The target is a bacterial SpoIIAA-like protein.

Target sequence: MIRKLPESTENVLGFEVDGKVTLEQELELIAMVEAALDTHGKVSVLVILDEKASWGIEAGYKDLKWAMKHVKSFHRIAVVSDRKIWEWFVAIDSPFAKMLGIGEKHFDMANLNKAWEWVRE

Starting binder sequence: NEDEEIILLMIRVISLLAEVVKEAGADKAEKAMERLFGNDDDDEDIKEELEEIIEELNEYLDELQQ

Predicted complex (target, then binder):
């Protein structure tokens, strides 16, 4: 399940992920981000990953391919989760993102307000 | 399990792309991403596609480091 957060603006999009993301849900997420890109050129994203959040393999591969085609479209990405696997994923990915001009940071759930402050900068 | 293997392969691809950016700059890395991910072959196994991408990135990095 993916839910767009009410704290979202036109160019800072918040999402909450609960459970396994299907390919259909991934395509819906992509459509929401692309709609914002049609009007702003660049977006920032905050994603909350609940304890059971995961991507199905088809959805994850689609996400990877889509992200690689849109590397210039992102300003900042905040990943909010208490799970170590997402902290490690961000640690591996963030140097690559930074080389492409994308800020990427991991935040614990306790720091959700700081994540919103940072991703809006 | 196979899902974990595919996830590790995706992470490996990201790591290799980061090395391409470091060695050749963002513009060449973007061209490599376009070439490697622009394939329309929807019938191929995701694992096999990722293994081919990794092989091609390693060969490209070997060329860059000569």
């Amino acid at each position: 399940m993916i839910r767009k957060l009410p704290e979202s603006t036109e160019n800072v999009l918040g999402f909450e992920v609960d459970g396994k993301v299907t390919l259909e849900q991934e395509l819906e997420l992509i459509a929401m981000v692309e709609a914002a890109l049609d009007t702003h050129g660049k977006v920032s994203v905050l994603v909350i990953l609940d304890e059971k959040a995961s991507w199905g393999i088809e959805a994850g591969y689609k996400d990877l391919k889509w992200a690689m085609k849109h590397v210039k479209s992102f300003h900042r990405i905040a990943v909010v989760s208490d799970r170590k696997i997402w902290e490690w994923f961000v640690a591996i990915d963030s140097p690559f993102a930074k080389m492409l001009g994308i800020g990427e940071k991991h935040f614990d759930m306790a720091n959700l307000n700081k994540a919103w402050e940072w991703v809006r900068e | 399990n196979e899902d974990e293997e595919i996830i590790l392969l995706m992470i490996r691809v990201i790591s290799l792309l980061a090395e391409v950016v470091k060695e050749a700059g963002a513009d060449k890395a973007e061209k490599a991403m376009e070439r490697l991910f622009g394939n329309d072959d929807d019938d191929e196994d995701i694992k096999e596609e990722l293994e081919e991408i990794i092989e091609e990135l390693n060969e490209y990095l070997d060329e860059l480091q000569q």

All structures and binding effects described here were predicted by computation, and none was measured.

The first trial was p.Ile14Leu/p.Glu49Lys. In the binder, Ile14 of helix 1 lay against target Leu64 and Phe96, and Glu49 of helix 3 hydrogen-bonded to target Tyr61. Predicted binding was reduced, and the starting design remained the parent. The variant had no reliable placement, so its contacts gave no explanation, although reshaping a hydrophobic side chain or reversing a charge could each have been costly.

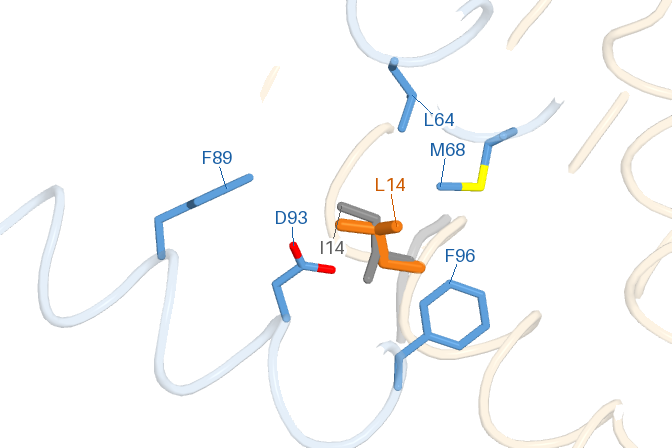
The p.Ile14Leu replacement, with the old side chain gray, the new one orange, and target residues including Leu64 and Phe96 blue. In every panel, a dashed line is a polar contact in that particular model; a bond that most other predictions lack is treated as absent in the text.

Trial 2, p.Glu30Ala/p.Glu49Asp, shortened the same partner of target Tyr61 and replaced Glu30 of helix 2, which touched target Val71 and formed a salt bridge with Lys72. Predicted binding was essentially unchanged, and the parent was kept. Ala30 still met target Lys72 and Asp49 still met Tyr61, but without the salt bridge or hydrogen bond, suggesting that neither was essential.

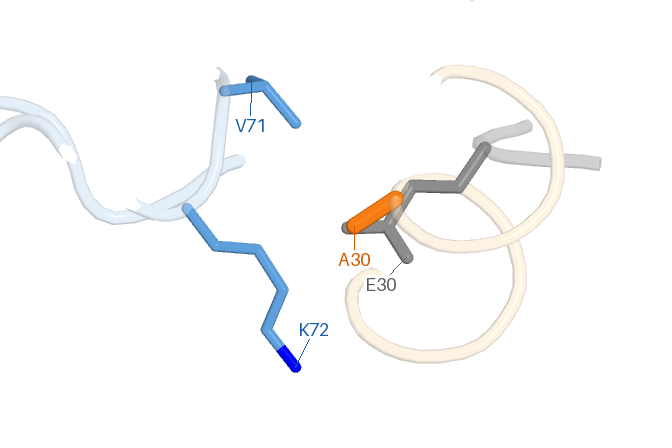
The p.Glu30Ala replacement beside target Val71 and Lys72.

In trial 3, p.Ile14Thr/p.Phe37Lys/p.Ile46Thr changed one residue in each helix. Ile14 had contacted target Leu64 and Phe96, Phe37 target Lys65 and Met68, and Ile46 target Glu58 and Tyr61. The predicted effect was negative. No dependable complex emerged, plausibly because three hydrophobic contacts became more polar at once.

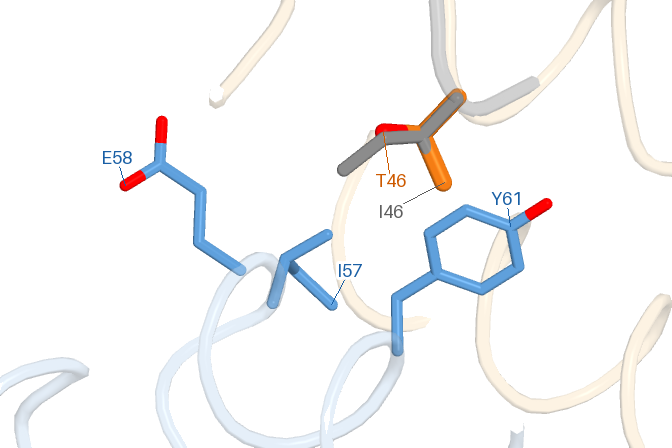
The p.Ile46Thr replacement, overlaid on the parent's pose, near target Ile57, Glu58 and Tyr61.

Trial 4 paired p.Ile46Met/p.Glu49Asp on helix 3, where Ile46 rested on target Glu58 and Tyr61 and Glu49 hydrogen-bonded to that tyrosine. Predicted binding was improved, and this variant became the parent. Met46 kept both neighbors, while Asp49 kept the hydrogen bond and added a salt bridge to target Lys65. Elsewhere, binder Asp40 gained a salt bridge to target Lys69, and binder Glu30 lost its bridge to Lys72. Flexible methionine and shorter aspartate may have fitted better around the tyrosine, but neither was tested alone.

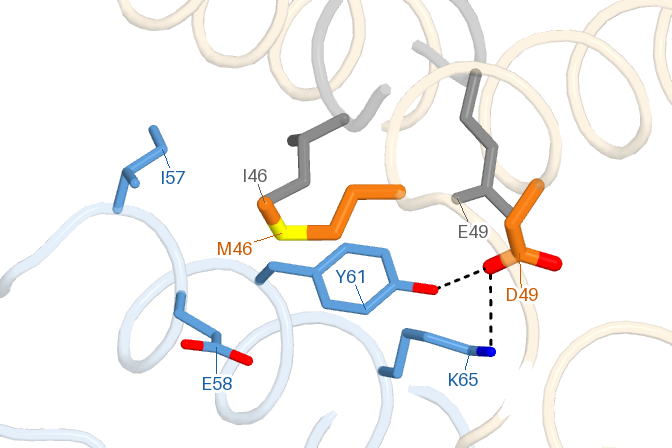
The p.Ile46Met/p.Glu49Asp replacements with target Glu58, Tyr61 and Lys65.

Next came p.Val21Phe/p.Phe37Met/p.Gly38Asp. Val21 sat against target Met99 and Leu100, Phe37 spanned target Lys65, Met68 and Lys69, and Gly38 grazed that same Lys69. The combination was predicted to destabilize the complex greatly and was dropped. With no trustworthy pose, crowding at position 21, loss of the ring at 37 and the charge at 38 all remained possible causes.

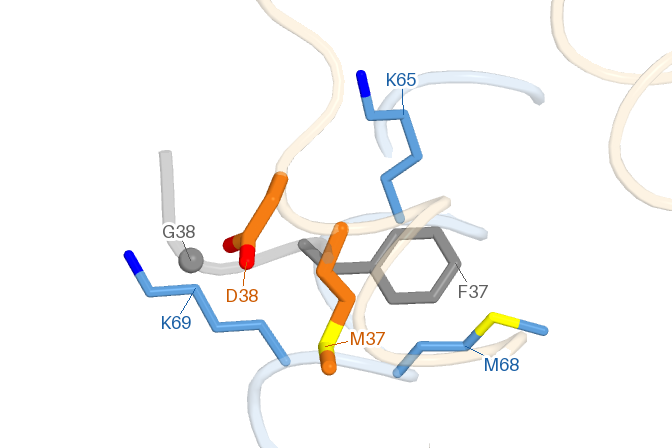
The p.Phe37Met/p.Gly38Asp replacements with target Lys65, Met68 and Lys69.

Trial 6, p.Met33Tyr/p.Met46Phe, exchanged two methionines for aromatic residues. Met33 of helix 2 had reached target Val71, Phe96 and Leu100, and Met46 target Glu58 and Tyr61. The variant was far inferior by the score and could not be placed with confidence. A hydroxyl in a nonpolar patch, or a rigid ring at position 46, may have fitted poorly.

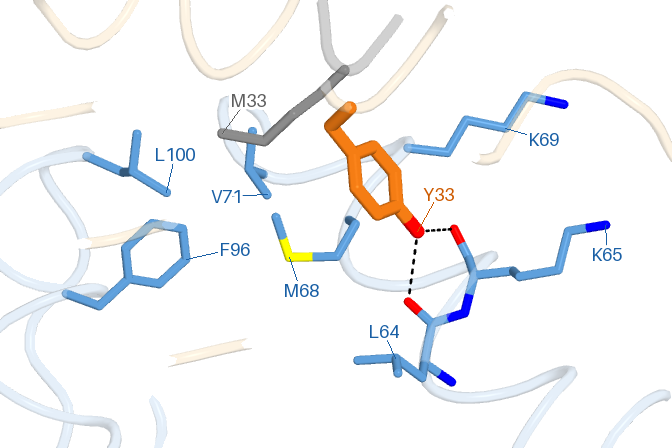
The p.Met33Tyr replacement among target Met68, Val71, Phe96 and Leu100.

Trial 7 made the single replacement p.Leu17Glu, at a helix 1 leucine touching target Met68 and Phe96. The predicted effect was about neutral, so the parent stood. Glu17 held on to target Met68 alone, while binder Met33 switched to Met68 and binder Ala26 picked up target Leu100. This repacking may have offset the loss of leucine.

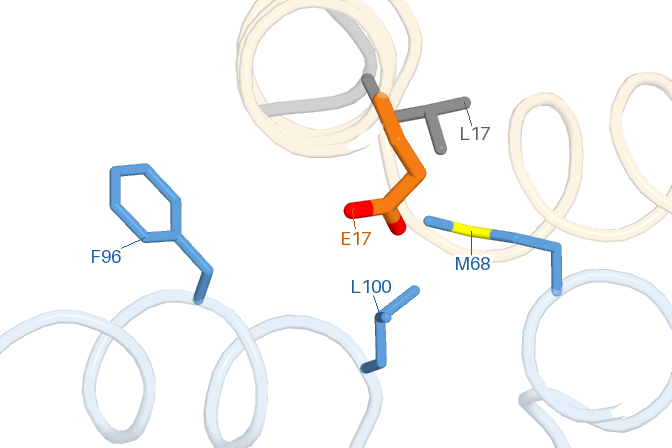
The p.Leu17Glu replacement near target Met68, Phe96 and Leu100.

Trial 8 introduced p.Met10Trp/p.Lys22Trp into helix 1, where Met10 lay on target Tyr61 and Leu64, and Lys22 on target Met99. The pair was expected to reduce affinity sharply. No credible pose was found; perhaps the large rings lacked room, particularly in the space that the slender Met10 had filled.

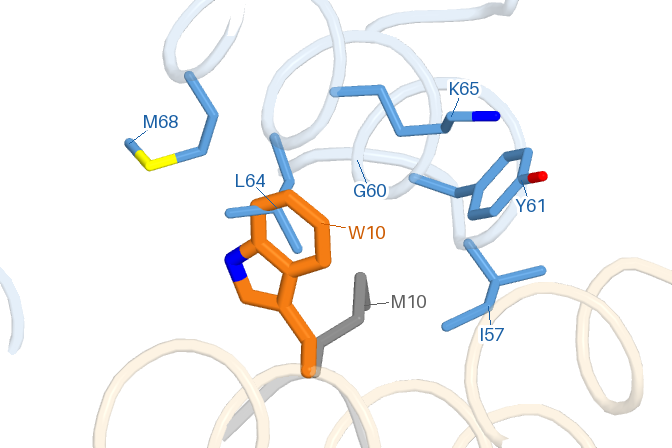
The p.Met10Trp replacement, overlaid on the parent's pose, near target Gly60, Tyr61 and Leu64.

In trial 9, p.Ala18Leu/p.Met46Val enlarged an alanine that only brushed target Phe96 and Met99 and shortened the methionine on target Glu58 and Tyr61. Predicted binding was greatly reduced, and the binding geometry was uncertain. Short, branched valine might have lacked methionine's reach, though Leu18 could also have been responsible.

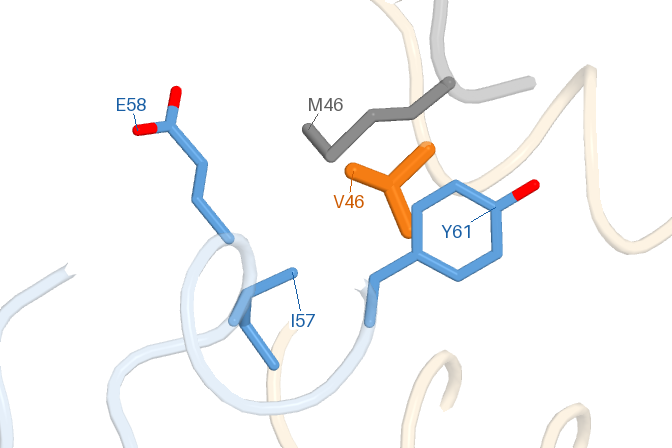
The p.Met46Val replacement with target Ile57, Glu58 and Tyr61.

Trial 10 combined p.Ile7Val/p.Ala18Arg/p.Glu30Ala. Ile7 had leaned on target Ile57, Ala18 had scarcely reached target Phe96 and Met99, and Glu30 had touched target Val71 and Lys72. This set was expected to enhance affinity, and all three replacements entered the parent. Arg18 formed a salt bridge with target Asp93, hydrogen-bonded to the backbone of Ile92 and lay against Phe96. Val7 and Ala30 made less contact than their predecessors, and binder Asp42 lost a salt bridge to target Lys62. Arginine's long stem and charged tip plausibly suit an aromatic ring beside an acid, but its contribution was not isolated.

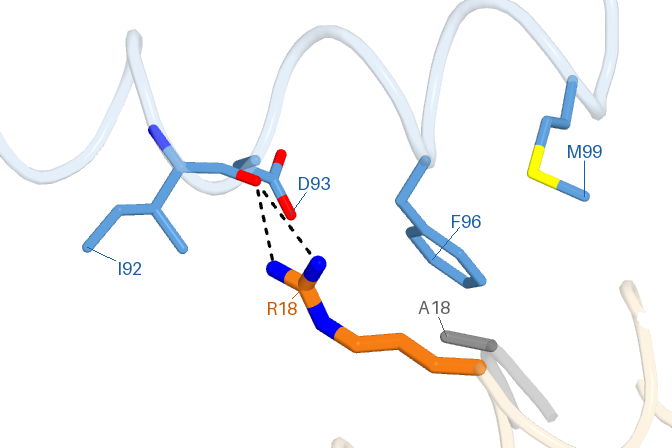
The p.Ala18Arg replacement with target Ile92, Asp93 and Phe96.

Trial 11 applied p.Ala29Ile/p.Phe37His to helix 2. Ala29 had no consistent partner, whereas Phe37 covered target Lys65, Met68 and Lys69. By the score, the variant was inferior to the parent. Ile29 reached target Val71 and Leu100, but His37 retained only target Lys69. The added packing may not have compensated for a smaller, more polar ring.

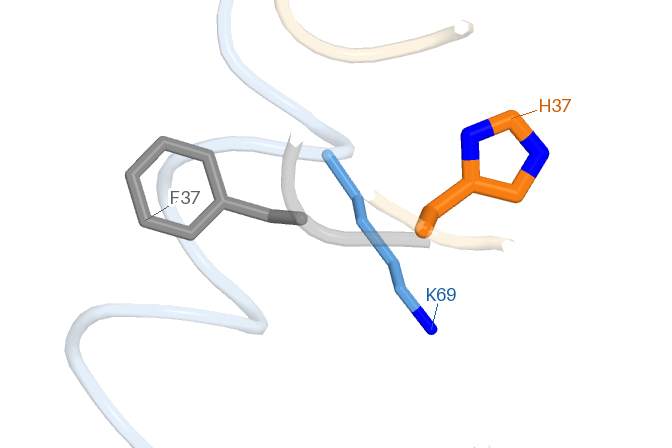
The p.Phe37His replacement beside target Lys69, with the parent overlaid on the new pose.

Trial 12 tested p.Met33Phe alone, at a methionine then contacting target Met68, Val71, Phe96 and Leu100. It was predicted to stabilize the complex and was carried forward. Phe33 touched only target Met68, so the contacts did not explain the gain. One possibility is that a rigid, nonpolar ring gives up less freedom on binding than methionine does.

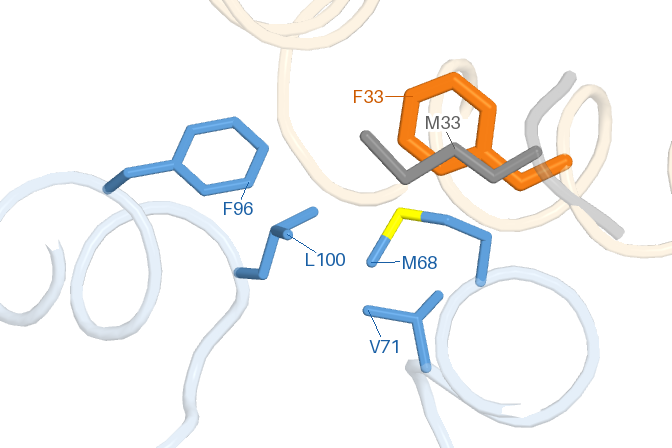
The p.Met33Phe replacement among target Met68, Val71, Phe96 and Leu100.

In trial 13, p.Phe33Met/p.Tyr60Phe removed that ring from target Met68 and altered a helix 3 tyrosine with no lasting target contact. The predicted effect was negative. Met33 reached target Met68, Val71 and Leu100, and Phe60 stayed out of the interface. The reversion was the likelier cause, given the preceding trial: touching more residues need not mean fitting better.

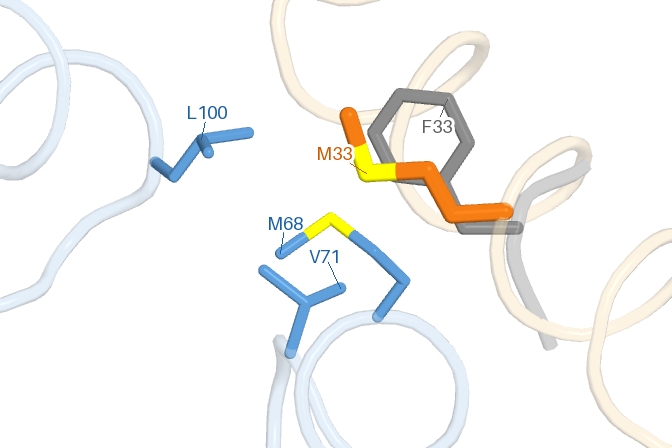
The p.Phe33Met replacement with target Met68, Val71 and Leu100.

Trial 14, p.Ile14Val, trimmed one carbon from a side chain resting on target Leu64. It left predicted binding about the same and was not adopted. Val14 preserved the contact, suggesting that the smaller branched residue was sufficient.

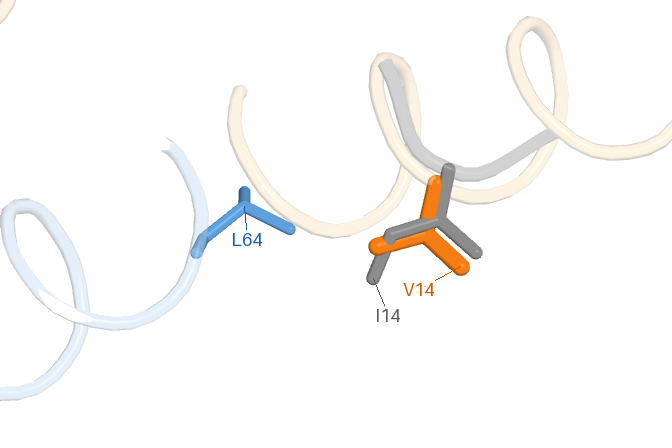
The p.Ile14Val replacement beside target Leu64.

Trial 15 was p.Lys22Arg/p.Phe33Met/p.Asp42His. Lys22 skimmed target Met99, Phe33 sat on target Met68, and the loop residue Asp42 lightly touched target Lys62. Predicted binding was reduced. Arg22 remained marginal, His42 had no regular partner, and Met33 regained its broad hydrophobic contacts. Losing the ring probably mattered again, and removing an acid near a target lysine may have added to the cost.

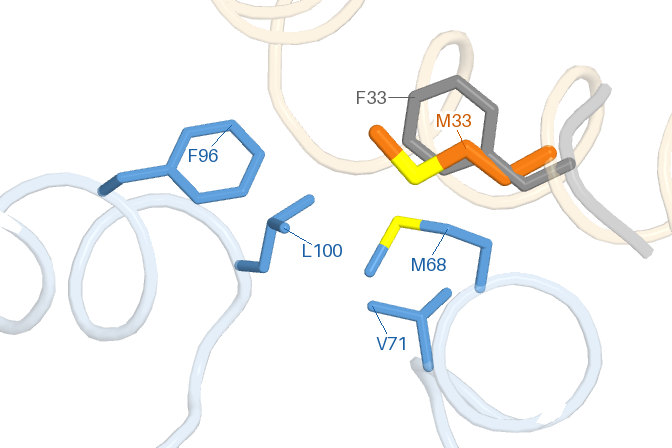
The p.Phe33Met replacement among target Met68, Val71, Phe96 and Leu100.

Trial 16 brought together p.Arg18Ser/p.Phe33Glu/p.Met46Val. Arg18 had engaged target Asp93 and Phe96, Phe33 target Met68, and Met46 target Glu58 and Tyr61. The predicted effect was strongly negative, leaving no convincing pose. A lost salt bridge, a charge facing a hydrophobic patch and a shorter residue at 46 could all have contributed.

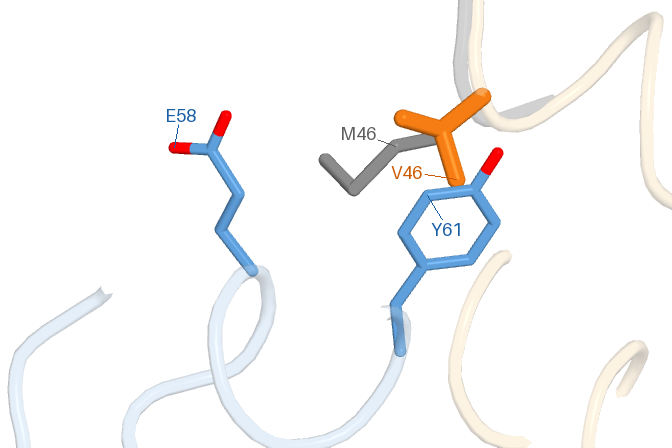
The p.Met46Val replacement, overlaid on the parent's pose, near target Glu58 and Tyr61.

Trial 17 isolated p.Lys22Arg, at the lysine in glancing contact with target Met99. Predicted binding was effectively unchanged, and lysine stayed. Arg22 found no persistent partner, which suggests that this replacement had played little part in trial 15.

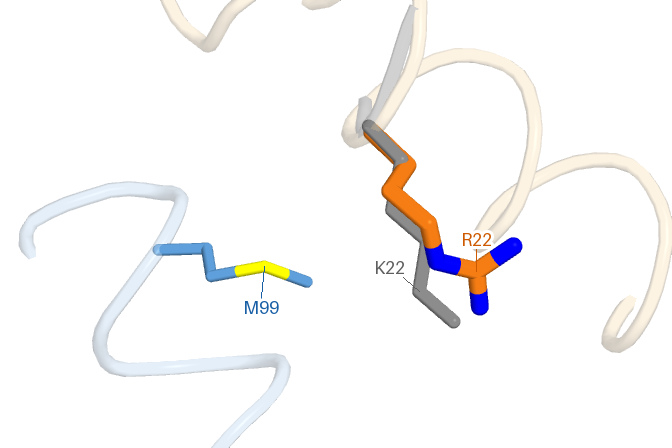
The p.Lys22Arg replacement near target Met99.

Trial 18, p.Val13Ala/p.Leu17Ser, shrank two helix 1 residues: Val13, just within reach of target Leu64, and Leu17, which lay against target Met68. The variant was superior by the score and became the parent. Ala13 made no sustained contact, Ser17 only grazed target Met68 and Phe96, and binder Phe37 lost target Lys69. These contacts did not account for the gain, although less bulk might have let neighboring side chains settle more comfortably.

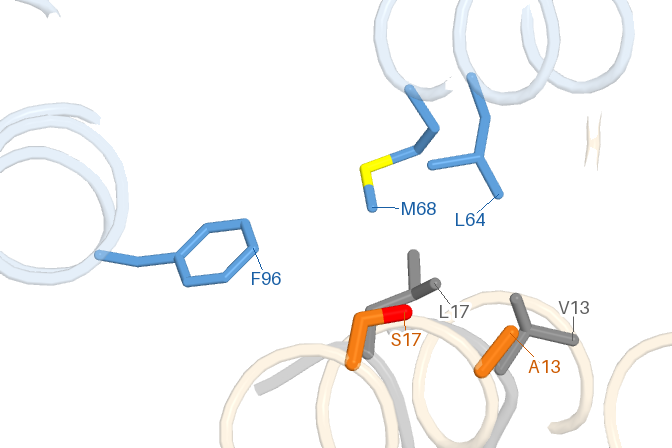
The p.Val13Ala/p.Leu17Ser replacements with target Leu64, Met68 and Phe96.

In trial 19, p.Phe33Met/p.Ile54Lys replaced the ring that now met target Met68 and Val71, along with a helix 3 isoleucine outside the interface. The pair was predicted to destabilize the complex severely, and no reliable pose remained. Beyond the loss of Phe33, a charge at position 54 may have disturbed the binder's own helical packing.

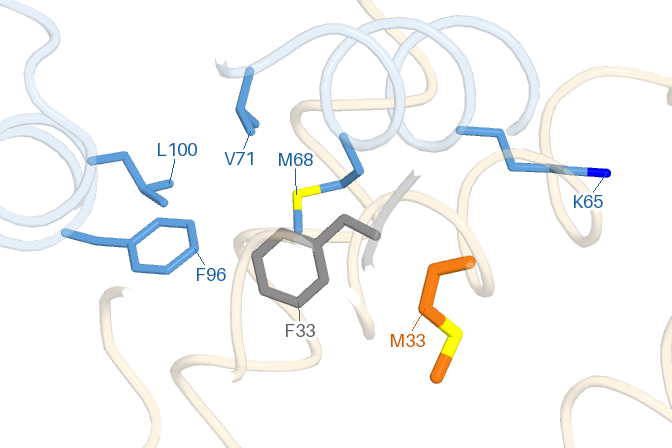
The p.Phe33Met replacement, overlaid on the parent's pose, near target Met68, Val71 and Phe96.

The best design overall came from trial 18 and carried p.Ile7Val/p.Val13Ala/p.Leu17Ser/p.Ala18Arg/p.Glu30Ala/p.Met33Phe/p.Ile46Met/p.Glu49Asp. Its predicted binding was greatly improved over the start, and its interface was modelled with confidence.

Final binder sequence: NEDEEIVLLMIRAISLSREVVKEAGADKAAKAFERLFGNDDDDEDMKEDLEEIIEELNEYLDELQQ

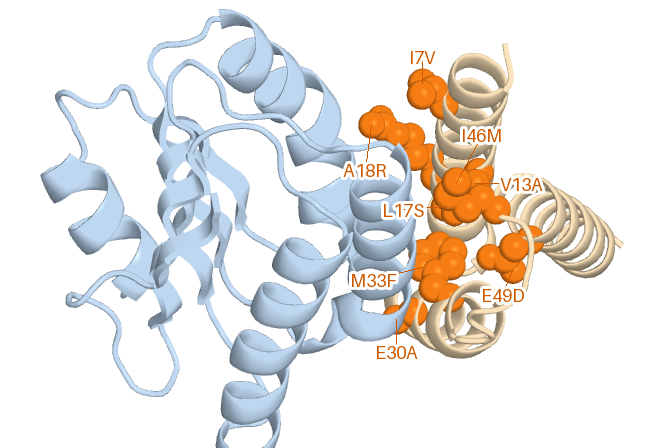
The whole final complex, with the target pale blue, the binder pale orange and side chains that differ from the start as orange spheres.

For this target, the predictions favored hydrophobic side chains from all three binder helices. Met10, Ile14, Met46 and Leu50 covered the patch around target Tyr61 and Leu64, with binder Asp3 and Ile6 on nearby Ile57. Valine also served at position 14. Phenylalanines at 33 and 37 shared target Met68, and binder Val21 met target Phe96, Met99 and Leu100. The clearest single preference was phenylalanine over methionine at 33.

Around this core, the favored design matched the target's polar groups: Arg18 near target Ile92 and Asp93, Asp49 against target Tyr61 and Lys65, and Asp42 paired with target Lys62. In the final model, Arg18 kept its backbone hydrogen bond and its contact with target Phe96, though not its salt bridge. Small residues at 13 and 17 were favored as a pair, and position 30 did not need an acid.

The predictions disfavored variants that gave up Phe33 or Phe37, put threonine, valine or phenylalanine at 46, added large rings at 10, 21 or 22, or placed lysine at 49 or 54. These warnings all came from combined replacements, so they mark choices to treat with caution rather than established individual faults.